The target was a bacterial nucleoid-associated protein, or possibly one domain of it. Its binding site lay mostly along two helical stretches, one near each end of the chain, with a short loop and strand adding charged side chains.

Target sequence: MFDKFKQMGNQVSQLKQIRDQAIQMQKQLQAEVIEVEEDGIRVVMTADQKVQTVTIDGKYEERLVKVLNDAIKKSQQIAAKKLQEMSGGLKGLLGGMGGGAPQ

The starting design, a three-helix minibinder of 76 residues: SLSEEEIYSKLVELVQEELERAYAREESGPEMYRRTAEAVDRLVQEFLDAGADNPAAIVSVAGLLKSYVAKVAAQQ

Modelled complex:
Amino acid sequence: MFDKFKQMGNQVSQLKQIRDQAIQMQKQLQAEVIEVEEDGIRVVMTADQKVQTVTIDGKYEERLVKVLNDAIKKSQQIAAKKLQEMSGGLKGLLGGMGGGAPQ
Amino acid sequence: SLSEEEIYSKLVELVQEELERAYAREESGPEMYRRTAEAVDRLVQEFLDAGADNPAAIVSVAGLLKSYVAKVAAQQ
């Protein structure tokens, strides 16, 4: 016989632990700096795939940083949506929910 | 736009609410998992459509939450 109050408390604790671990992992990735340099072009970015700086012959290229980050974000969004679709999530939900507001 | 901490907190809160509903309704493990996983996927889609940062991380956290719910469902 399970103790329902203990089971619910354990579930809440486990869910909060998942959240906290995700936050910590994200902070660790944001703290990891990657630098690549070739032919006078230097790129500095963090491991969460955000470009911090680009320099060309020592000159900062802020417009290029903005466009690269926009492109990376769009690419990540497409990949995330395809992974979600591959797991059967939205397709199964639309069939089960009667299609009121399909995504 | 919401911070990553707020997004993850909202996902956890959603799962907590759906598990509480499953208890109150005496749902079977498979129905609890299916309904909760559907709700998680819907909320993730809303975050992605809103242009949330770090979309791969959001999907990964959602996957961890669904895996946890599957574990709970198997114990029913």

All structures and binding outcomes described here were computed, and none was measured in an assay.

In the starting model, the binder's first helix laid Y8, V12, V15 and Q16 along the target's N-terminal helix, between V12 and I23. The binder's third helix reached both helical stretches, with P55 and V59 near target A80, and L64, L65 and Y68 around target I18. In the loop leading into that helix, binder D53 formed salt bridges with target K50 and K73. Each mutant was compared with the parent sequence, meaning the best design up to that point.

The edit A56→L, near the start of the binder's third helix, was computed to be favorable. Alanine had only grazed target A80, whereas leucine rested against Q76, A79 and A80. Small side chains such as these two target alanines leave room on a helix surface, and the larger, branched leucine probably filled that room and buried more nonpolar area. This mutant became the parent sequence.

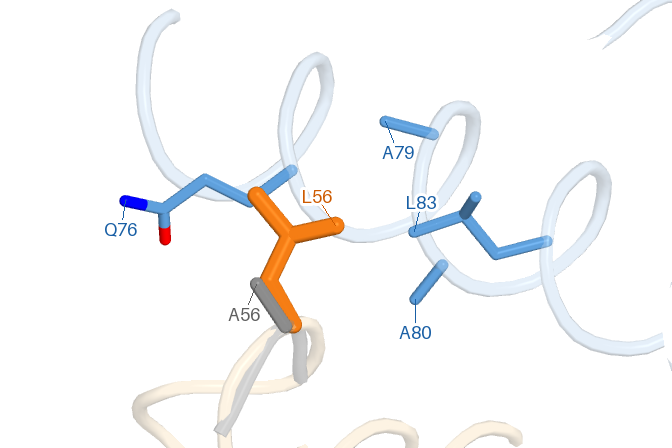
A56→L is shown with target Q76, A79, A80 and L83, with the old side chain in gray, the new one in orange and target residues in blue. These views use one predicted model apiece and draw its polar contacts as dashes; some don't hold up in repeat predictions, and the text doesn't count them.

With N54→D, in the loop before the binder's third helix, predicted binding was unchanged. Aspartate kept the hydrogen bond to target Q26 and gained a salt bridge with K50, but it also sat near the target's negatively charged D48, and binder D53 lost its own bridge to K50. The gains and costs plausibly canceled, and the edit was not kept.

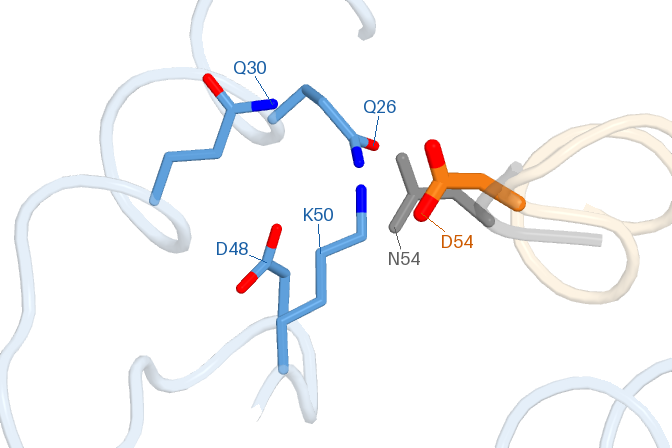
N54→D is shown among target Q26, Q30, D48 and K50.

A mutant combining E4→Q and E5→S in the first helix with P55→S in the third left predicted affinity about level. Binder positions 4 and 5 still lay against target Q26 and I23, respectively. Proline had packed against target Q76 and Q77, while serine hydrogen-bonded to their backbone and stayed in contact with Q77. Such bonds may only repay the cost of taking polar groups out of water. The parent sequence was retained.

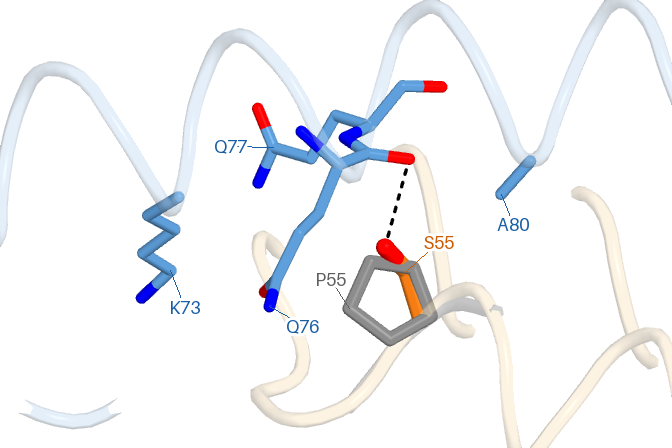
P55→S is shown beside target K73, Q76, Q77 and A80.

On its own, E4→I was predicted to be harmless, with no gain to carry forward. Isoleucine leaned on target Q26 just as glutamate had, which suggested that this contact near the binder's N-terminus did not depend on charge.

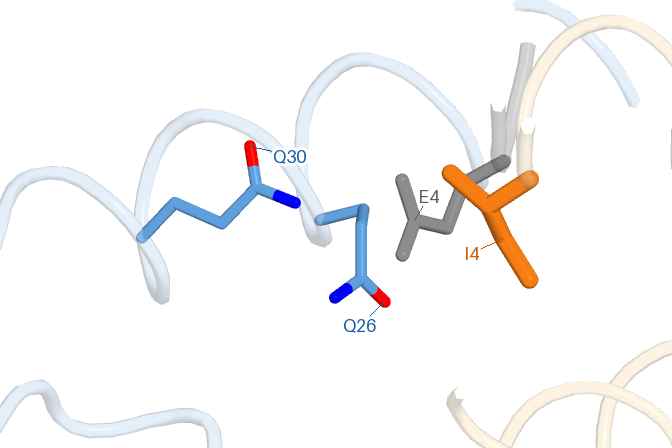
E4→I is shown with target Q26 and Q30.

When D41→N in the second helix was combined with D53→W and N54→D in the loop, predicted affinity fell. Tryptophan lay across target K50, K73 and Q76, but could not replace the salt bridges that D53 had made to both lysines. Binder residue 41 kept its backbone hydrogen bond to target Q84 and added contact with L90, and residue 54 kept its bond to Q26. The lost charge pairs were a likely cause, although D53→W was not tested alone. The mutant was dropped.

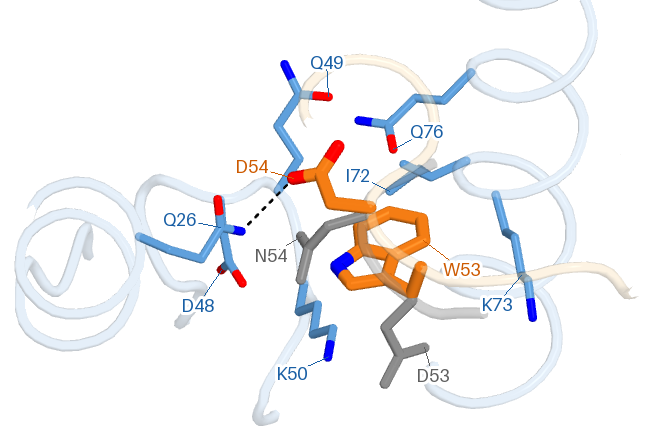
D53→W and N54→D are shown with target residues including Q26, D48, K50, K73 and Q76.

Together, E4→K, E38→D and D41→S were computed to be neutral. Lysine at position 4 still met target Q26 despite the reversed charge. In the binder's second helix, D38 gained a salt bridge to target K91, while S41 lost the backbone hydrogen bond to Q84. Binder Y68 also picked up a hydrogen bond to target Q14. These exchanges apparently balanced, and the parent sequence stood.

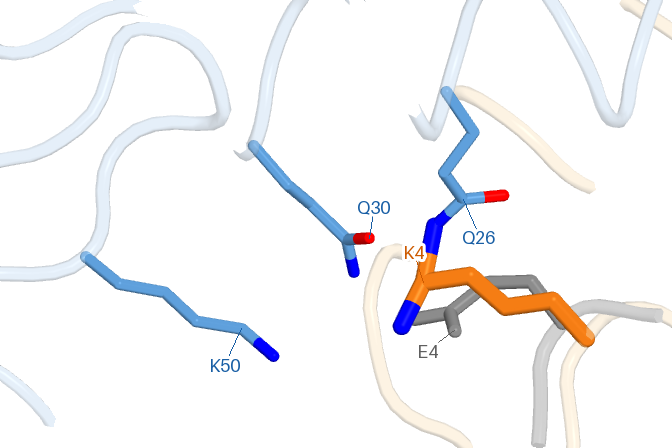
E4→K is shown near target Q26, Q30 and K50.

For the mutant carrying E4→I, N54→D and V61→F, predicted binding was improved. In the binder's third helix, valine had scarcely reached target A22, whereas phenylalanine packed against both A22 and R19. An aromatic ring can cover an alanine methyl group and the nonpolar stem of an arginine. Binder I4 stayed on target Q26, and D54 gave up the hydrogen bond to Q26 while taking over the K50 salt bridge from D53, again close to target D48.

Elsewhere, binder Y68 gained hydrogen bonds to target Q14 and the backbone of Q11, while binder L48 and L65 lost contact with A80 and I18. Since the other two edits had each been neutral alone, V61→F was the likeliest source of the gain, though a joint effect could not be excluded. All three edits joined A56→L in the parent sequence.

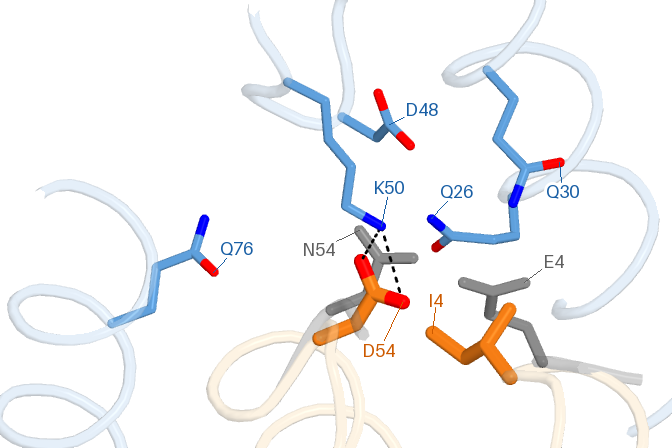
N54→D and E4→I are shown with target Q26, Q30, D48, K50 and Q76.

The combination of Y33→M in the second helix, D53→W in the loop and K66→Y in the third helix was expected to hurt. Tryptophan touched target K50, I72, K73 and Q76, but the salt bridge to K73 disappeared, as did the one from binder D54 to K50. M33 only brushed target L94, and Y66 found no steady partner. Binder L64 also left target I18, and new contacts, including a bridge from binder E5 to target K27, did not make up the difference. Both mutants containing W53 were thus rejected, suggesting that these lysines were better served by a negative charge than by bulk.

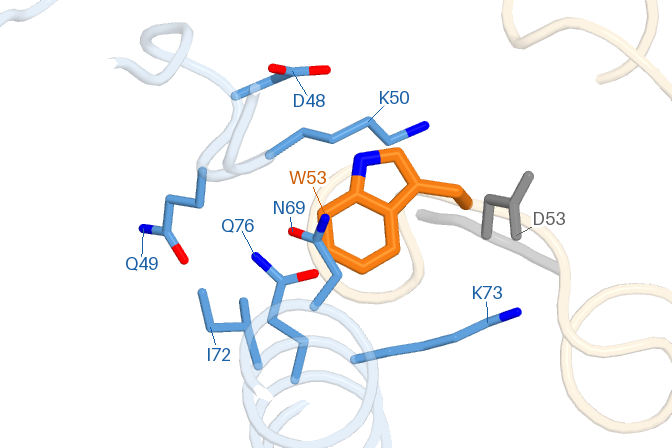
D53→W is shown with target residues including K50, I72, K73 and Q76.

Predicted binding was reduced by L19→K, in the binder's first helix. Leucine had packed against target Q11, which lysine hardly reached. Its neighbors along the helix lost contacts too: Q16 with target V12, E20 with M8, and Y23 with Q11. Some packing was gained by binder V44 and L48, but a charged side chain at position 19 seemed to loosen this end of the interface. Leucine was retained.

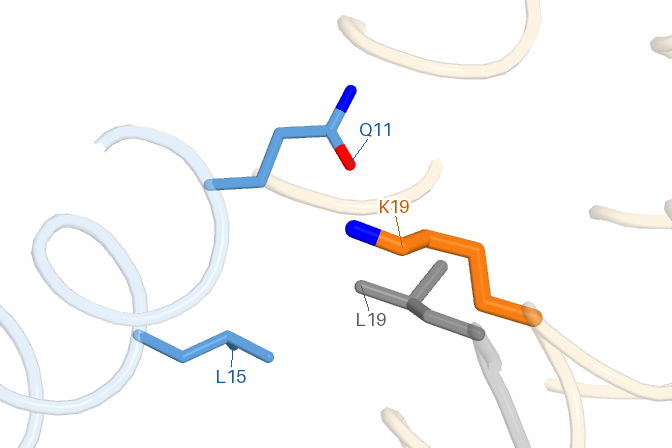
L19→K is shown beside target Q11 and L15.

The loop edit D54→H was expected neither to help nor to hurt. Histidine lay against target D48 and K50, giving up a salt bridge but also removing the close approach of two negative charges. Binder D53 then recovered its bridge to K50. It appeared that either loop position could supply the partner for that lysine, and the parent sequence kept D54.

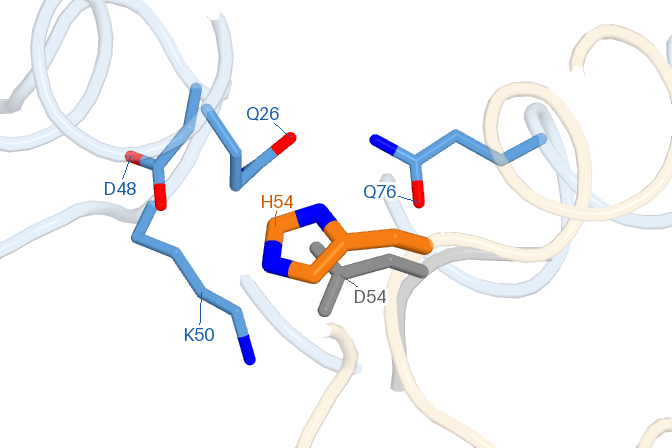
D54→H is shown among target Q26, D48, K50 and Q76.

With E26→I, in the loop after the binder's first helix, predicted affinity fell sharply. Glutamate had made only glancing contact with target M1, and the mutant could not be placed on the target with any confidence. So slight a contact did not explain so large a loss. A hydrophobic, β-branched residue may have disturbed the turn between the helices, but this remained conjecture. The edit was discarded.

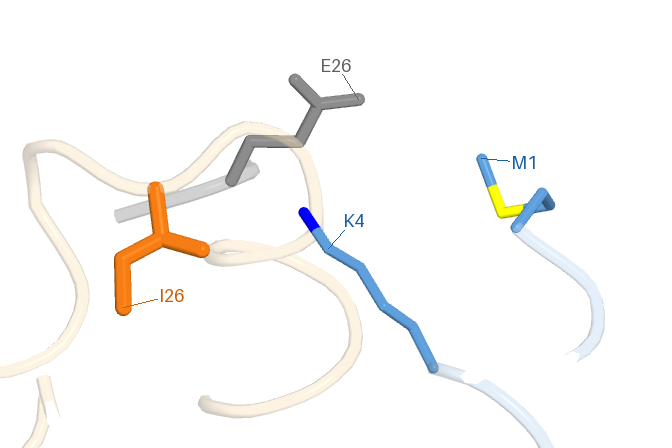
E26→I is shown near target M1 and K4, with the mutant laid onto the pose of the parent sequence.

The edits S9→D and Q16→I in the first helix, made with E27→D in the following loop, left predicted binding unchanged. D9 formed a salt bridge with target R19, which serine had only skimmed. I16 sat on target V12 as glutamine had, and position 27 stayed clear of the target. Binder L19 gained contact with target M8, while Y68 lost its bond to the Q11 backbone. Salt bridges exposed to water often add little, as may have happened here, and none of these edits was kept.

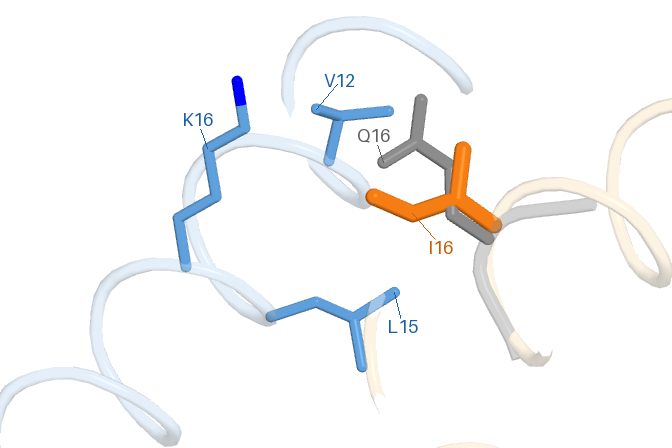
Q16→I is shown with target V12, L15 and K16.

In the binder's second helix, Y33→L was predicted to be harmless. Tyrosine had a marginal contact with P102 in the target's tail, and leucine had no lasting contact at all, so there was probably little to lose. The parent sequence stayed as it was.

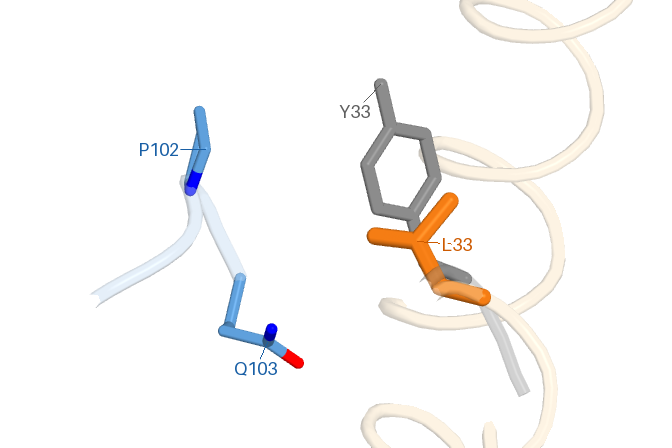
Y33→L is shown near target P102 and Q103.

Further along that helix, Q45→R was computed to be neither favorable nor unfavorable, and was set aside. Both side chains only grazed target Q84. Binder D41 and L48 gained contacts on the target's C-terminal helix, while V59 lost its packing there and L64 left I18. Contacts seemed to have been redistributed without net benefit.

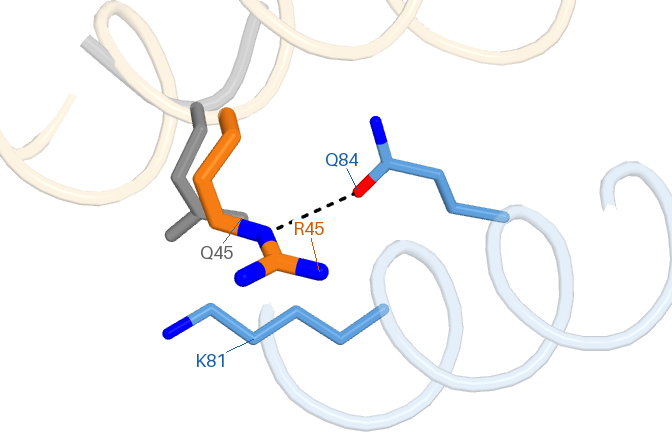
Q45→R is shown beside target K81 and Q84.

Predicted affinity held steady with K66→W, in the third helix. Lysine had no stable partner, whereas tryptophan packed against target L90 and K91. Binder Y33 also reached K91 and L94, and D41 paired with K91, although L64 lost touch with I18. The added contacts did not account for the flat result, unless this region beside the target's glycine-rich tail was too mobile to offer much. The edit was not carried forward.

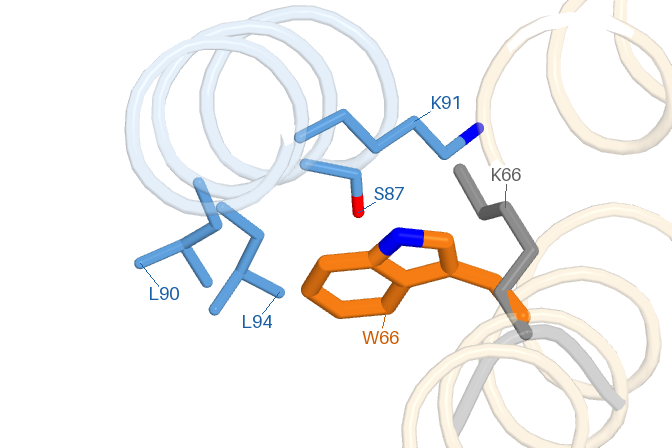
K66→W is shown with target S87, L90, K91 and L94.

The second-helix edit L48→N made little difference to predicted binding. In the parent sequence, leucine was only in passing contact with target Q84, and asparagine was similarly loose against Q77 and A80. Small gains and losses followed elsewhere. With little interface packing at stake, a polar residue was apparently tolerated, but leucine stayed.

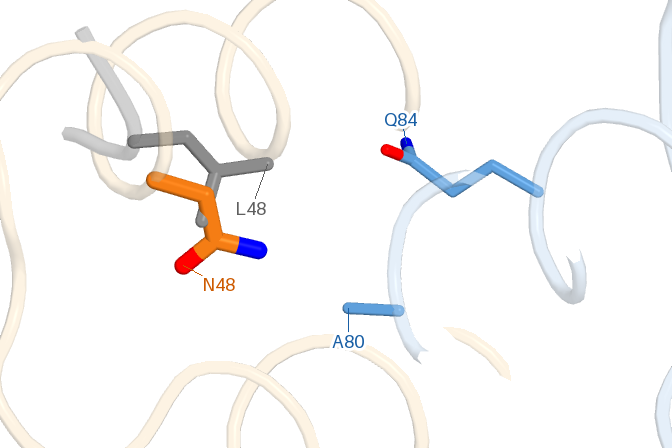
L48→N is shown near target A80 and Q84.

Near the start of the first helix, E5→T was computed to be neutral and was not adopted. Threonine rested on target I23, as glutamate and serine had, so this contact seemed to require neither a long side chain nor a charge.

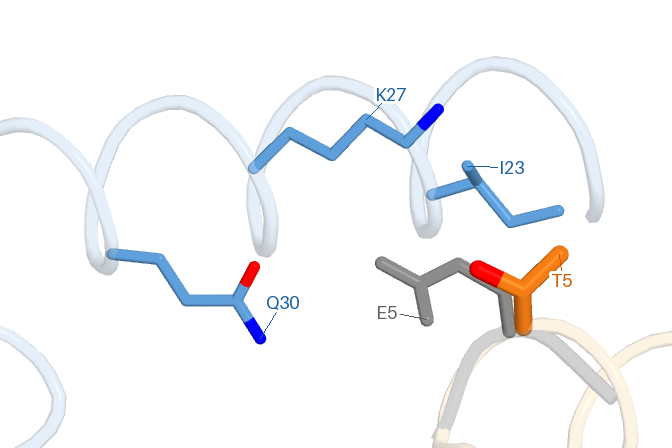
E5→T is shown with target I23, K27 and Q30.

After the edit Y33→H, predicted binding was unchanged, and so was the parent sequence. Histidine lost tyrosine's faint contact with target P102 and made no steady replacement. Like leucine at this position, it suggested that binder residue 33 contributed little to the interface.

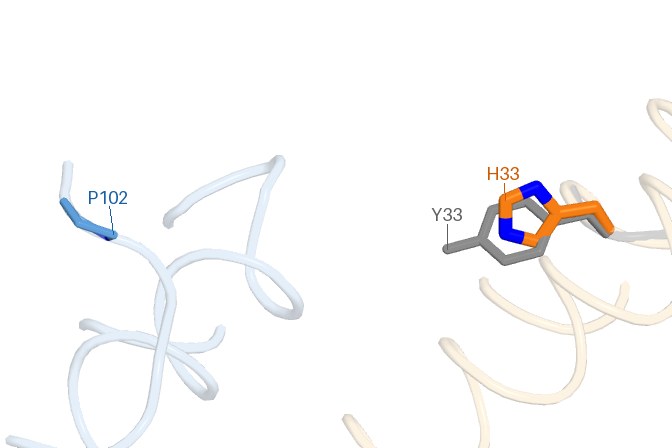
Y33→H is shown near target P102.

The best design overall carried E4→I, N54→D, A56→L and V61→F. Its predicted binding was far better than that of the starting design, and its interface was modeled with confidence.

Final sequence: SLSIEEIYSKLVELVQEELERAYAREESGPEMYRRTAEAVDRLVQEFLDAGADDPLAIVSFAGLLKSYVAKVAAQQ

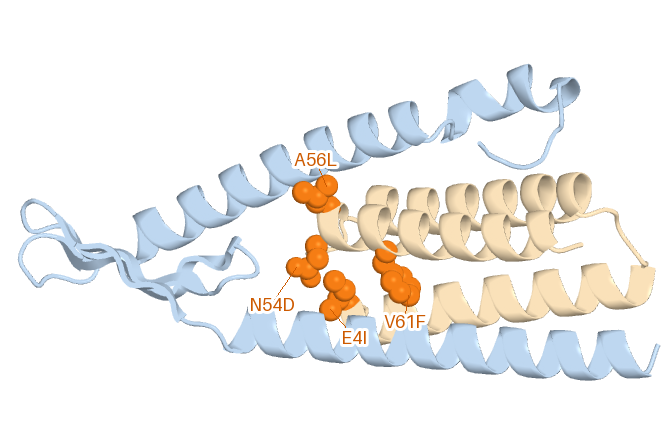
The whole final complex is shown with the target in pale blue, the binder in pale orange and the side chains that differ from the start as orange spheres.

For this target, the predictions favored nonpolar packing against both helical stretches. On the C-terminal side, that meant leucine rather than alanine at binder position 56, against target Q76 and A79, flanked by P55 and V59. On the N-terminal side, it meant leucine at position 19 against target Q11 and, probably, a large aromatic residue at position 61 over R19 and A22. Binder Y8, V12, V15, Y23, L64 and Y68 filled out much of that surface, with Y23 and Y68 adding hydrogen bonds, although none of these was varied.

In the binder's loop, the predictions favored acidic partners for target K50 and K73, with aspartate at position 53 and more freedom at 54, where asparagine, aspartate and histidine performed alike. Binder positions 4, 5, 33, 45 and 48 tolerated substitution without a gain of their own, and extra contacts toward target L90 and K91 brought no predicted benefit. The changes to avoid were lysine at position 19, tryptophan at 53 (seen only alongside other edits) and, above all, isoleucine in place of glutamate at 26, even though that residue hardly met the target.